The binder, a nanobody, covered a surface made mostly of beta strands on large ribosomal subunit protein bL21, where a small hydrophobic patch lay among polar and charged side chains. All structures and effects on binding described here were computed, not measured.

Target sequence: MYALVEILGKQYKAVEGQTIQVDLINKMEEGSSLEYATVLAVVDENSAKFGTPYIADAKVKVTYVGDKKGDKIRVFKYEKRKGYRRTQGHRQRYSLITIDQIIA

Starting nanobody: QVQLQESGGGLVQAGGSLRLSCAASGFTGTFYRMGWYRQAPGKEREFVAAINRYGKETYADSVKGRFTISRDNAKNTVYLQMNSLKPEDTAVYYCAAESLSDDDYNPYWGQGTQVTVSS

The predicted pose of the binder on its target:
């Protein structure tokens, strides 16, 4: 069984017990509990339930684990007056959440 | 190199108890979360129980009230006390641990230990 949950405008597959990476969630304390009612679908071995757009009374309960940095990417920078180019390193930050329970 | 070693599996009669242990080596810190998954033949691996470094316990509905998870952070060891065992609890039980730093999230898995519950 899994749920399709919308978090900060993106869709994620939620399976109980799994820790997933999502876009950064501001000002969260490690170990905090969160609930998302933005459940688009719940898919089981023999059935699927779909919302329009959200399934009424469905929830995904999660624990905020912490933040992490993503893979390093290069940001190209051009210095016009000097006539040469430089690159800068950048790492996007993400949040980790653990899927505690799917209520459908 | 992080390694997880399960122990305590075996054969037990229905209604009986077993205690699983999982010791981690090669890690010099506290795992964020340690836990147990299980897989019966021909079935998907499923979540059983986990405990994070703050002591929050999470259980699958099928084991609530029968299984109890605990950990010893100083030894990087997690335990699963399994009571009132049923034949449907028969599976290979896998230890899992998760580390978290600013730069990395890493899951780790053990080799598994067989638990067989006879009727």
């Amino acid at each position: 069984m899994y749920a399709l949950v919308e978090i900060l405008g993106k869709q994620y597959k939620a399976v109980e017990g799994q820790t997933i990476q999502v876009d950064l969630i501001n000002k969260m304390e490690e170990g905090s509990s969160l609930e998302y009612a933005t459940v688009l679908a719940v898919v089981d071995e023999n059935s699927a339930k779909f919302g329009t757009p959200y399934i009424a009374d469905a929830k995904v309960k999660v624990t905020y684990v912490g933040d992490k940095k993503g893979d390093k990417i290069r940001v190209f920078k051009y210095e016009k007056r000097k006539g040469y180019r430089r690159t800068q390193g950048h790492r996007q930050r993400y949040s980790l959440i653990t899927i505690d329970q799917i209520i459908a | 190199q992080v390694q997880l070693q399960e122990s305590g599996g075996g054969l037990v009669q229905a209604g009986g108890s077993l205690r699983l242990s999982c010791a981690a080596s090669g890690f010099t810190g506290t795992f964020y979360r340690m836990g147990w998954y299980r897989q019966a033949p021909g079935k998907e691996r499923e979540f059983v129980a986990a405990i994070n470094r703050y002591g929050k316990e999470t259980y699958a509905d099928s084991v609530k009230g029968r299984f109890t998870i605990s950990r010893d952070n100083a030894k990087n060891t997690v335990y699963l006390q399994m009571n009132s065992l049923k034949p449907e609890d028969t599976a290979v039980y896998y230890c899992a641990a998760e580390s978290l730093s600013d730069d990395d999230y890493n899951p780790y898995w053990g080799q598994g230990t067989q638990v067989t519950v006879s009727s």

Numbering is sequential along each chain, with no antibody scheme applied. At the start, binder Tyr32 and Leu100 rested on target Val65, and binder Tyr105 on target Thr19 and Leu96. Binder Arg33 and Tyr37 hydrogen-bonded to the backbone of target Gly17, while binder Arg53, Lys56 and Asp103 formed salt bridges with target Glu30, Asp100 and Arg91, respectively. Each step made substitutions in the best binder so far, called the reference, and was compared with it.

## Step 1: CDR2

Here's what Tyr54 to Thr with Thr58 to Tyr did to this binder: predicted affinity stayed about the same. The shorter Thr54 gave up a hydrogen bond to target Glu30, while Tyr58 lay against target Gly17 and Thr98 and hydrogen-bonded to target Asp100. Elsewhere, binder Lys64 gained a salt bridge to target Glu16, but contacts with target Thr19 and Thr63 were lost. Gains and losses may have cancelled, and the starting design remained the reference.

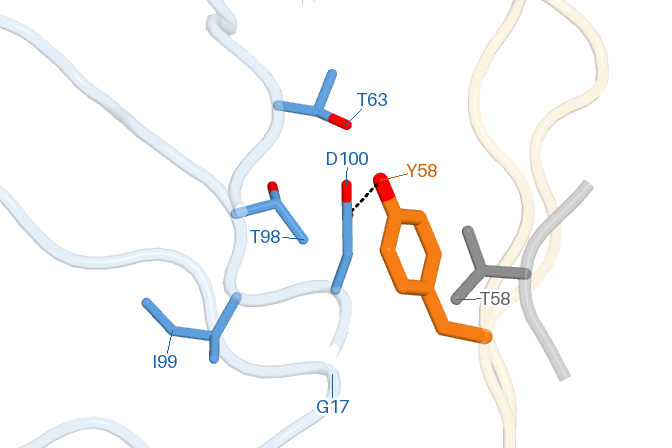
Thr58 to Tyr, with the old side chain in gray, the new one in orange, and target residues including Gly17, Thr98 and Asp100 in blue. Throughout, dashed lines are the polar contacts of just the one model drawn; some don't hold up in repeat predictions, and the text doesn't count them.

## Step 2: CDR2 and CDR3

Our calculations indicated that Lys56 to Asn with Glu98 to Asn was roughly neutral toward complex formation. Binder residue 56 lost its bonds to target Ser33, Thr63 and Asp100, and binder residue 98 switched its hydrogen bond from target Thr19 to the Gly17 backbone. The nanobody shifted, and new contacts, including a salt bridge from binder Arg33 to target Asp100, perhaps compensated. Neither substitution was kept.

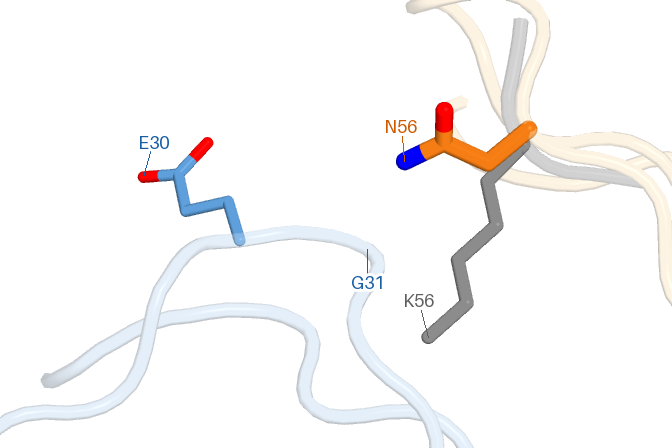
Lys56 to Asn near target Glu30 and Gly31, with the old binder overlaid on the new pose.

## Step 3: CDR2 and CDR3

For Tyr54 to Arg with Asp103 to Glu, the predicted consequence was a large gain in binding. Binder Arg54 formed a salt bridge with target Glu29 and a hydrogen bond to the Glu30 backbone, a natural match for an acidic loop. Binder Glu103, one methylene longer than aspartate, exchanged target Arg91 for Arg93 and settled along target Asp67, Lys68 and Lys69, bonding backbone to backbone with the last. The like charge of Asp67 was apparently tolerable. Either substitution could have driven the gain, and both entered the reference.

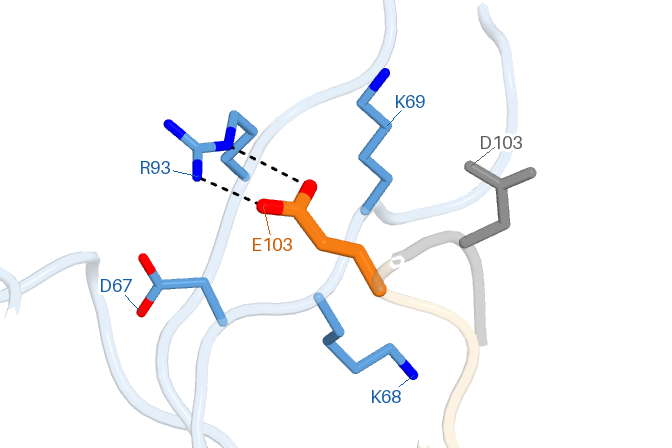
Asp103 to Glu beside target Asp67, Lys68, Lys69 and Arg93, with the old binder overlaid on the new pose.

## Step 4: CDR2 and CDR3

Changing Lys56 to Ser and Glu103 to Ser sharply lowered predicted affinity, and the nanobody could not be placed reliably. The original side chains had formed salt bridges with target Asp100 and Arg93, and serine presumably lacked the reach and charge to replace them. The reference stood.

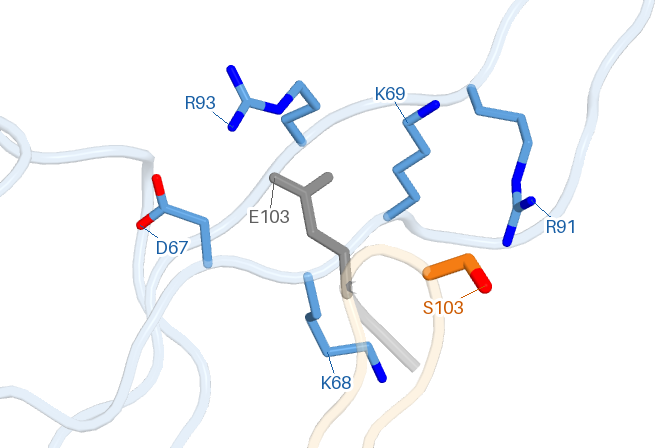
Glu103 to Ser, overlaid on the earlier pose, near target Lys68, Arg91 and Arg93.

## Step 5: CDR1 and CDR3

The calculations indicated that Tyr32 to Met with Leu100 to Tyr favored complex formation. Binder Met32 kept the contact with target Val65 but not Glu30. Where binder Leu100 had touched only target Val65, tyrosine also covered Gly66 and Leu96 and hydrogen-bonded to the Asp67 backbone. A broad ring with a polar tip seemed well suited to a hydrophobic patch bordered by exposed backbone. Both substitutions were carried forward.

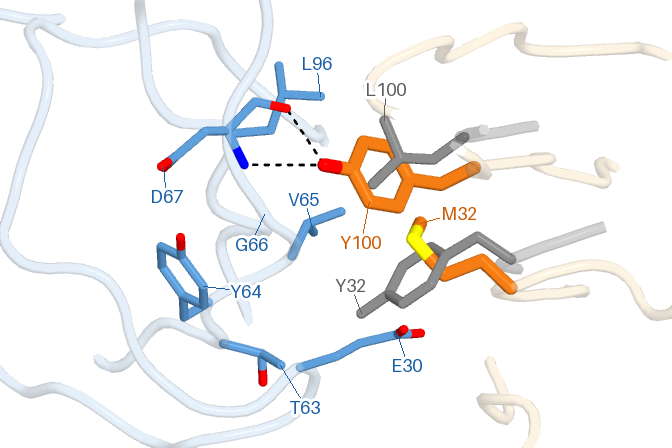
Leu100 to Tyr and Tyr32 to Met, with target residues including Glu30, Val65, Gly66, Asp67 and Leu96.

## Step 6: CDR3

Glu98 to Leu, made alone, brought a large loss in predicted binding and left no dependable pose. The glutamate had hydrogen-bonded to target Thr19, which a leucine side chain cannot do. Since asparagine had been tolerated in step 2, the position may have needed a suitable polar group more than a charge. The reference kept Glu98.

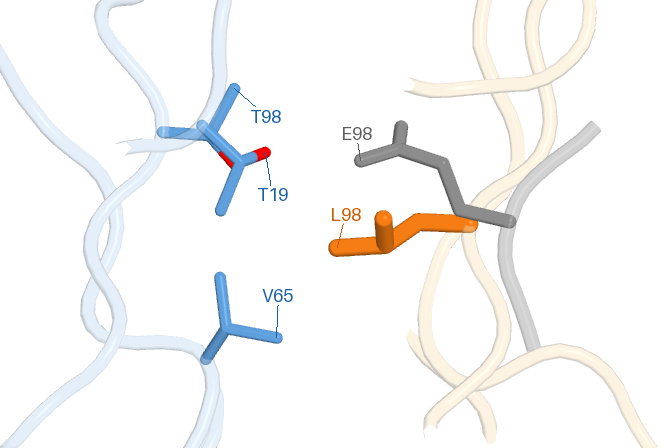
Binder Glu98 to Leu near target Thr19, Val65 and Thr98.

## Step 7: CDR2 and CDR3

Here's what Arg54 to Tyr with Glu98 to Ser did: it greatly reduced predicted affinity and left the binding mode uncertain. Tyrosine removed the charge that had paired with target Glu29, and serine was probably too short to reach target Thr19. Their shares of the loss could not be separated, and both were dropped.

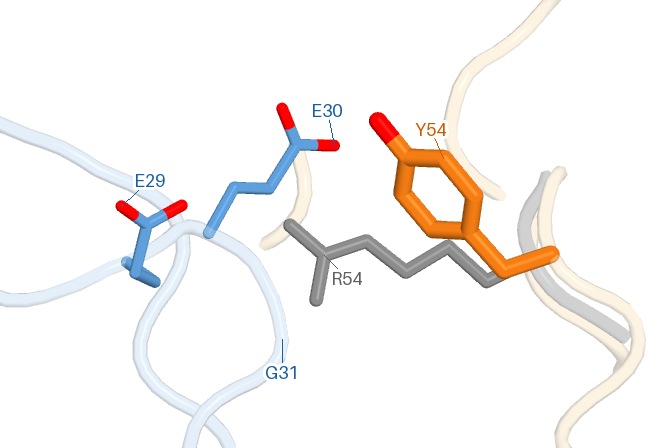
Arg54 to Tyr, overlaid on the earlier pose, beside target Glu29, Glu30 and Gly31.

## Step 8: CDR2 and CDR3

Our calculations indicated that Thr58 to Tyr with Glu103 to Asp strongly disfavored the complex. The shorter Asp103 lost the salt bridge to target Arg93 and only grazed the nearby strand. Binder Tyr58 hydrogen-bonded to target Thr63, while binder Lys56 lost its bonds to target Thr63 and Asp100. Both reduced reach and competition between neighbors could have contributed. The reference was unchanged.

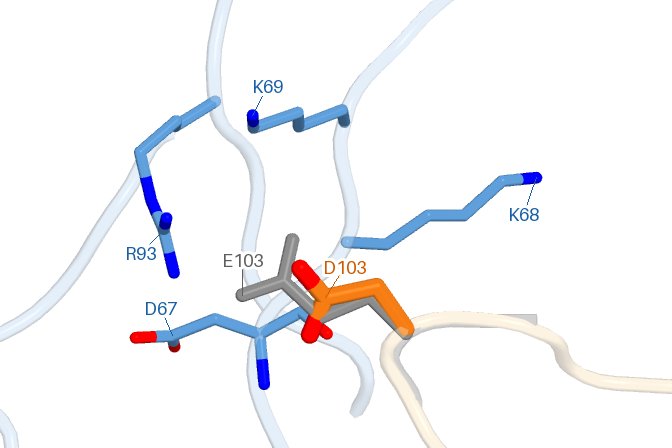
Glu103 to Asp with target Asp67, Lys68, Lys69 and Arg93.

## Step 9: CDR1 and CDR2

For Arg33 to Asp with Arg54 to Leu, the computed result was a large loss, with no convincing placement on the target. Binder Arg33 had bonded to the target Gly17 backbone and leaned on target Thr98, while binder Arg54 had engaged the acidic loop. Removing both positive charges and adding a negative one likely suited this carboxylate-rich area poorly. Neither was retained.

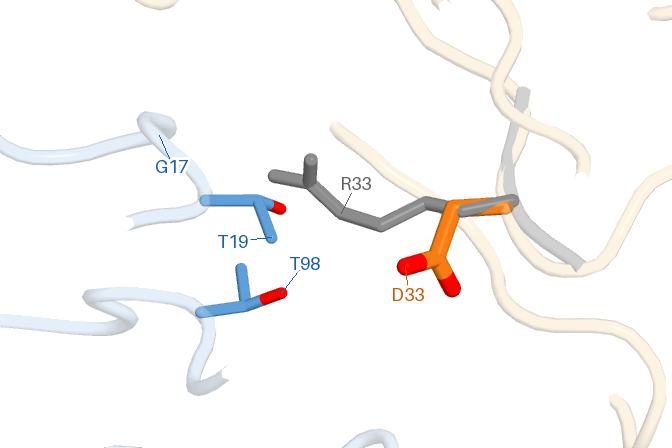
Arg33 to Asp, overlaid on the earlier pose, near target Gly17, Thr19 and Thr98.

## Step 10: CDR3

Changing Tyr105 to His cut predicted affinity steeply, and no reliable pose emerged. The tyrosine had lain against target Thr19 and Leu96, and a smaller, more polar ring probably covered them less well. Tyr105 stayed in the reference.

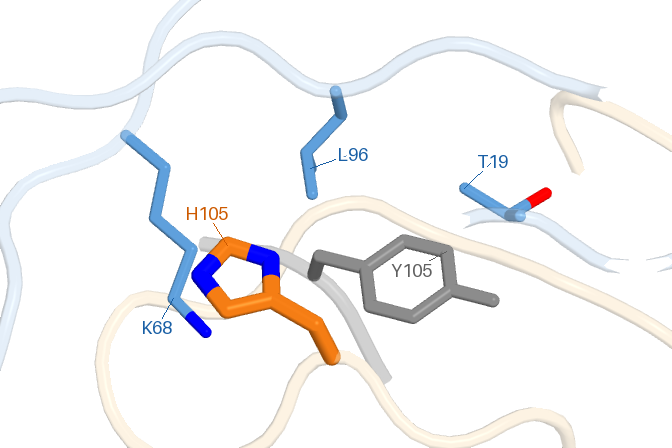
Tyr105 to His, overlaid on the earlier pose, near target Thr19, Lys68 and Leu96.

## Step 11: CDR3

Reverting Tyr100 to Leu was calculated to disfavor complex formation. Leucine still touched target Gly66 and Leu96 but lost Val65 and the hydrogen bond to the Asp67 backbone. Because binder Met32 remained, this isolated a benefit of the tyrosine introduced in step 5, and the reference kept it.

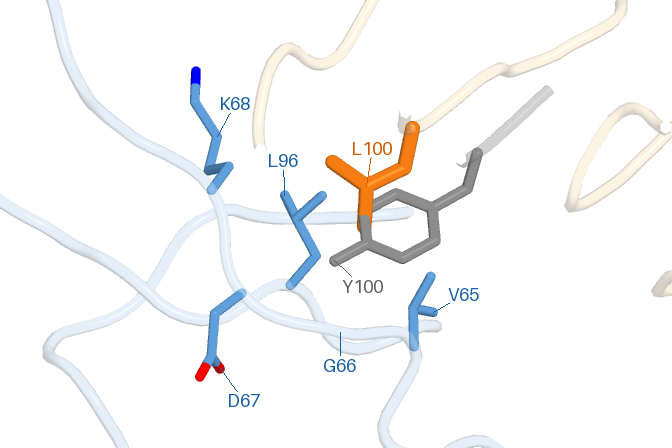
Tyr100 to Leu against target Val65, Gly66, Asp67 and Leu96.

## Step 12: CDR2 and CDR3

Thr58 to Ile with Glu103 to Asn produced a large predicted loss. Binder Ile58 touched target Asp100 just as threonine had. Binder Asn103 bonded to the target Lys69 backbone but gave up the Asp67 contact and the Arg93 salt bridge. The missing charge seemed the likelier cause, though isoleucine could not be excluded. Both were discarded.

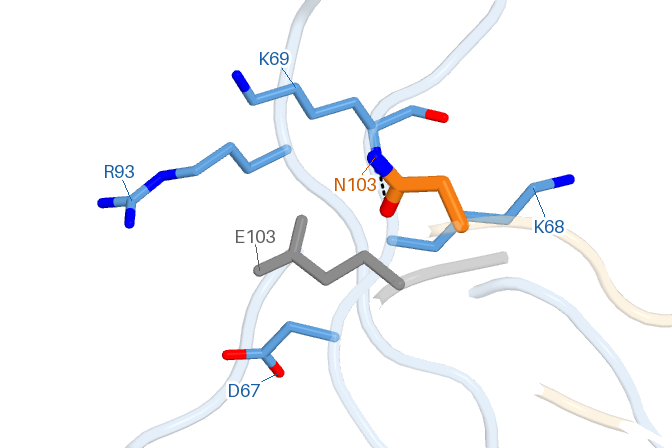
Glu103 to Asn beside target Asp67, Lys68, Lys69 and Arg93.

## Step 13: CDR3

Here's what Tyr100 to Trp with Glu103 to Tyr did: predicted affinity fell far below the reference, with no trustworthy pose. The bulkier tryptophan lacked the hydroxyl suited to the target Asp67 backbone, and tyrosine could not form a salt bridge with target Arg93. Either might have unsettled the loop, and neither was kept.

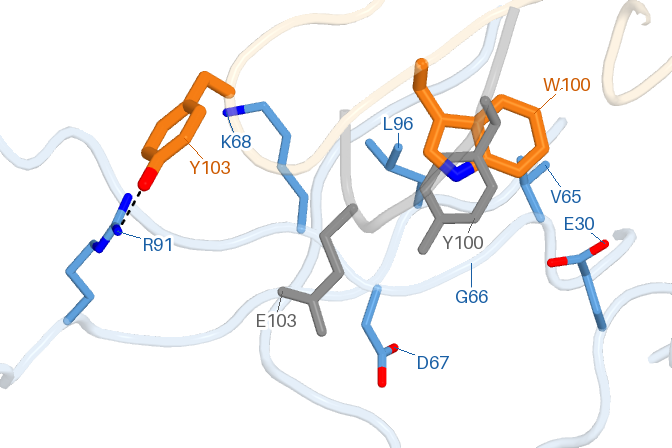
Tyr100 to Trp and Glu103 to Tyr, with target residues including Val65, Asp67, Arg91 and Leu96.

## Step 14: CDR3

Our calculations indicated that Pro107 to Glu favored complex formation. Neither residue made a persistent contact with the target, so the contacts did not explain the gain. A change in loop flexibility or overall charge was possible, but only a guess. This variant became the reference.

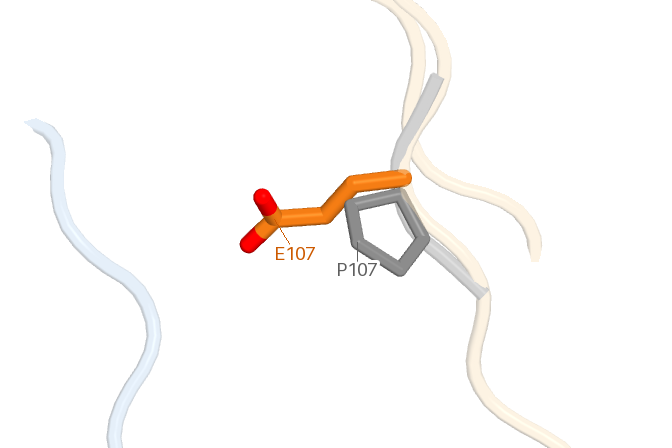
Pro107 to Glu, with no target residue close enough to be drawn.

## Step 15: CDR3

For Tyr100 to His, the predicted consequence was a large loss. Histidine preserved the contacts with target Val65, Gly66 and Leu96, and even the bond to the Asp67 backbone. Further along, however, binder Glu103 left target Asp67 and Arg93 for Arg91, and binder Asp102 gained a backbone bond to target Lys69. That rearrangement, or poorer burial by the smaller ring, may have been responsible. The reference kept tyrosine.

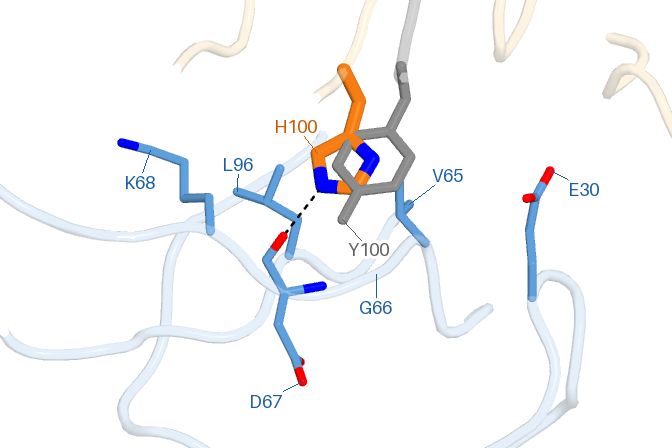
Tyr100 to His against target Val65, Gly66, Asp67 and Leu96.

## Step 16: CDR3

Combining Glu98 to Leu with Glu103 to Ser greatly lowered predicted affinity. Binder Leu98 touched target Val65 instead of bonding to Thr19, and binder Ser103 lost target Arg93 and merely brushed Lys68. The nanobody moved, and its Arg33 and Tyr37 let go of the target Gly17 backbone. New contacts with target Asp100 and Met1 apparently did not make up the difference, and the reference stood.

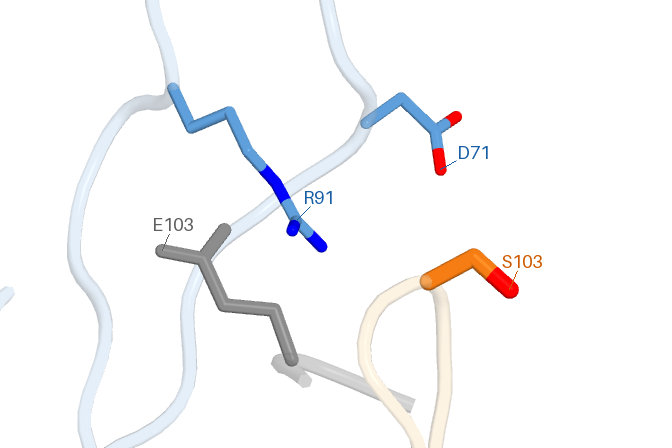
Glu103 to Ser near target Asp71 and Arg91, with the old binder overlaid on the new pose.

## Step 17: CDR2

The calculations indicated that Arg53 to Ser disfavored the complex. The salt bridge to target Glu30 disappeared, serine found no lasting partner, and binder Arg54 lost its bond to the Glu30 backbone. Arg53 may therefore have both supplied charge and steadied its neighbor, and it was retained.

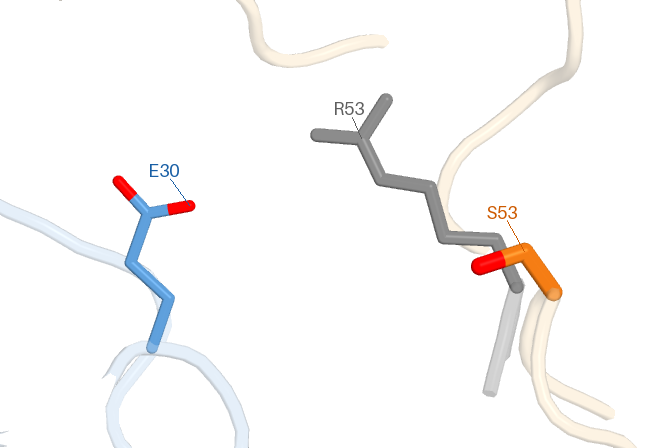
Arg53 to Ser beside target Glu30.

## What the predictions favored

The best design came from step 14 and was predicted to bind far better than the start. It carried Tyr32 to Met, Tyr54 to Arg, Leu100 to Tyr, Asp103 to Glu and Pro107 to Glu.

Final nanobody: QVQLQESGGGLVQAGGSLRLSCAASGFTGTFMRMGWYRQAPGKEREFVAAINRRGKETYADSVKGRFTISRDNAKNTVYLQMNSLKPEDTAVYYCAAESYSDEDYNEYWGQGTQVTVSS

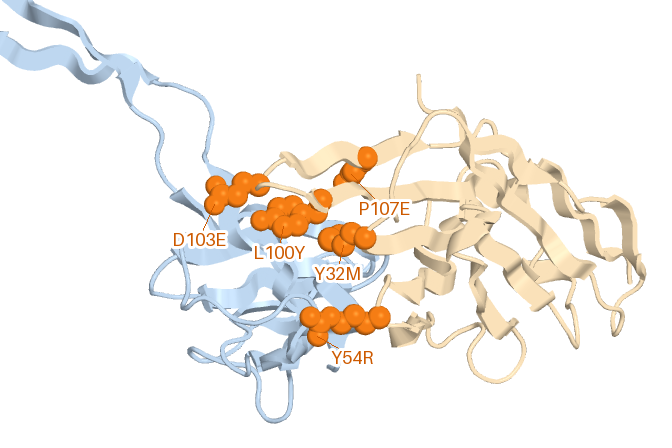
The final complex, with the target in pale blue, the binder in pale orange and the side chains that differ from the start as orange spheres.

In CDR3, the predictions favored tyrosines at binder positions 100 and 105, covering the patch around target Val65 and Leu96, and a hydrogen-bonding Glu98 facing target Thr19. Single substitutions supported each of these. They also favored a long acidic side chain at binder position 103, reaching target Arg93, although that position was only ever changed alongside another.

Across the rest of the interface, the preferred binder was positively charged: its Arg53 and Arg54 faced the target's acidic loop, its Lys56 paired with target Asp100, and its Arg33 joined Tyr37 in holding the target Gly17 backbone. Of these, only Arg53 was tested alone. Binder Glu107 was favored without any clear contact.

The changes to avoid, by these predictions, were histidine in place of the binder's Tyr100 or Tyr105, leucine at its positions 98 or 100, shortening or neutralizing its Glu103, and stripping the arginines that faced the target's acidic residues.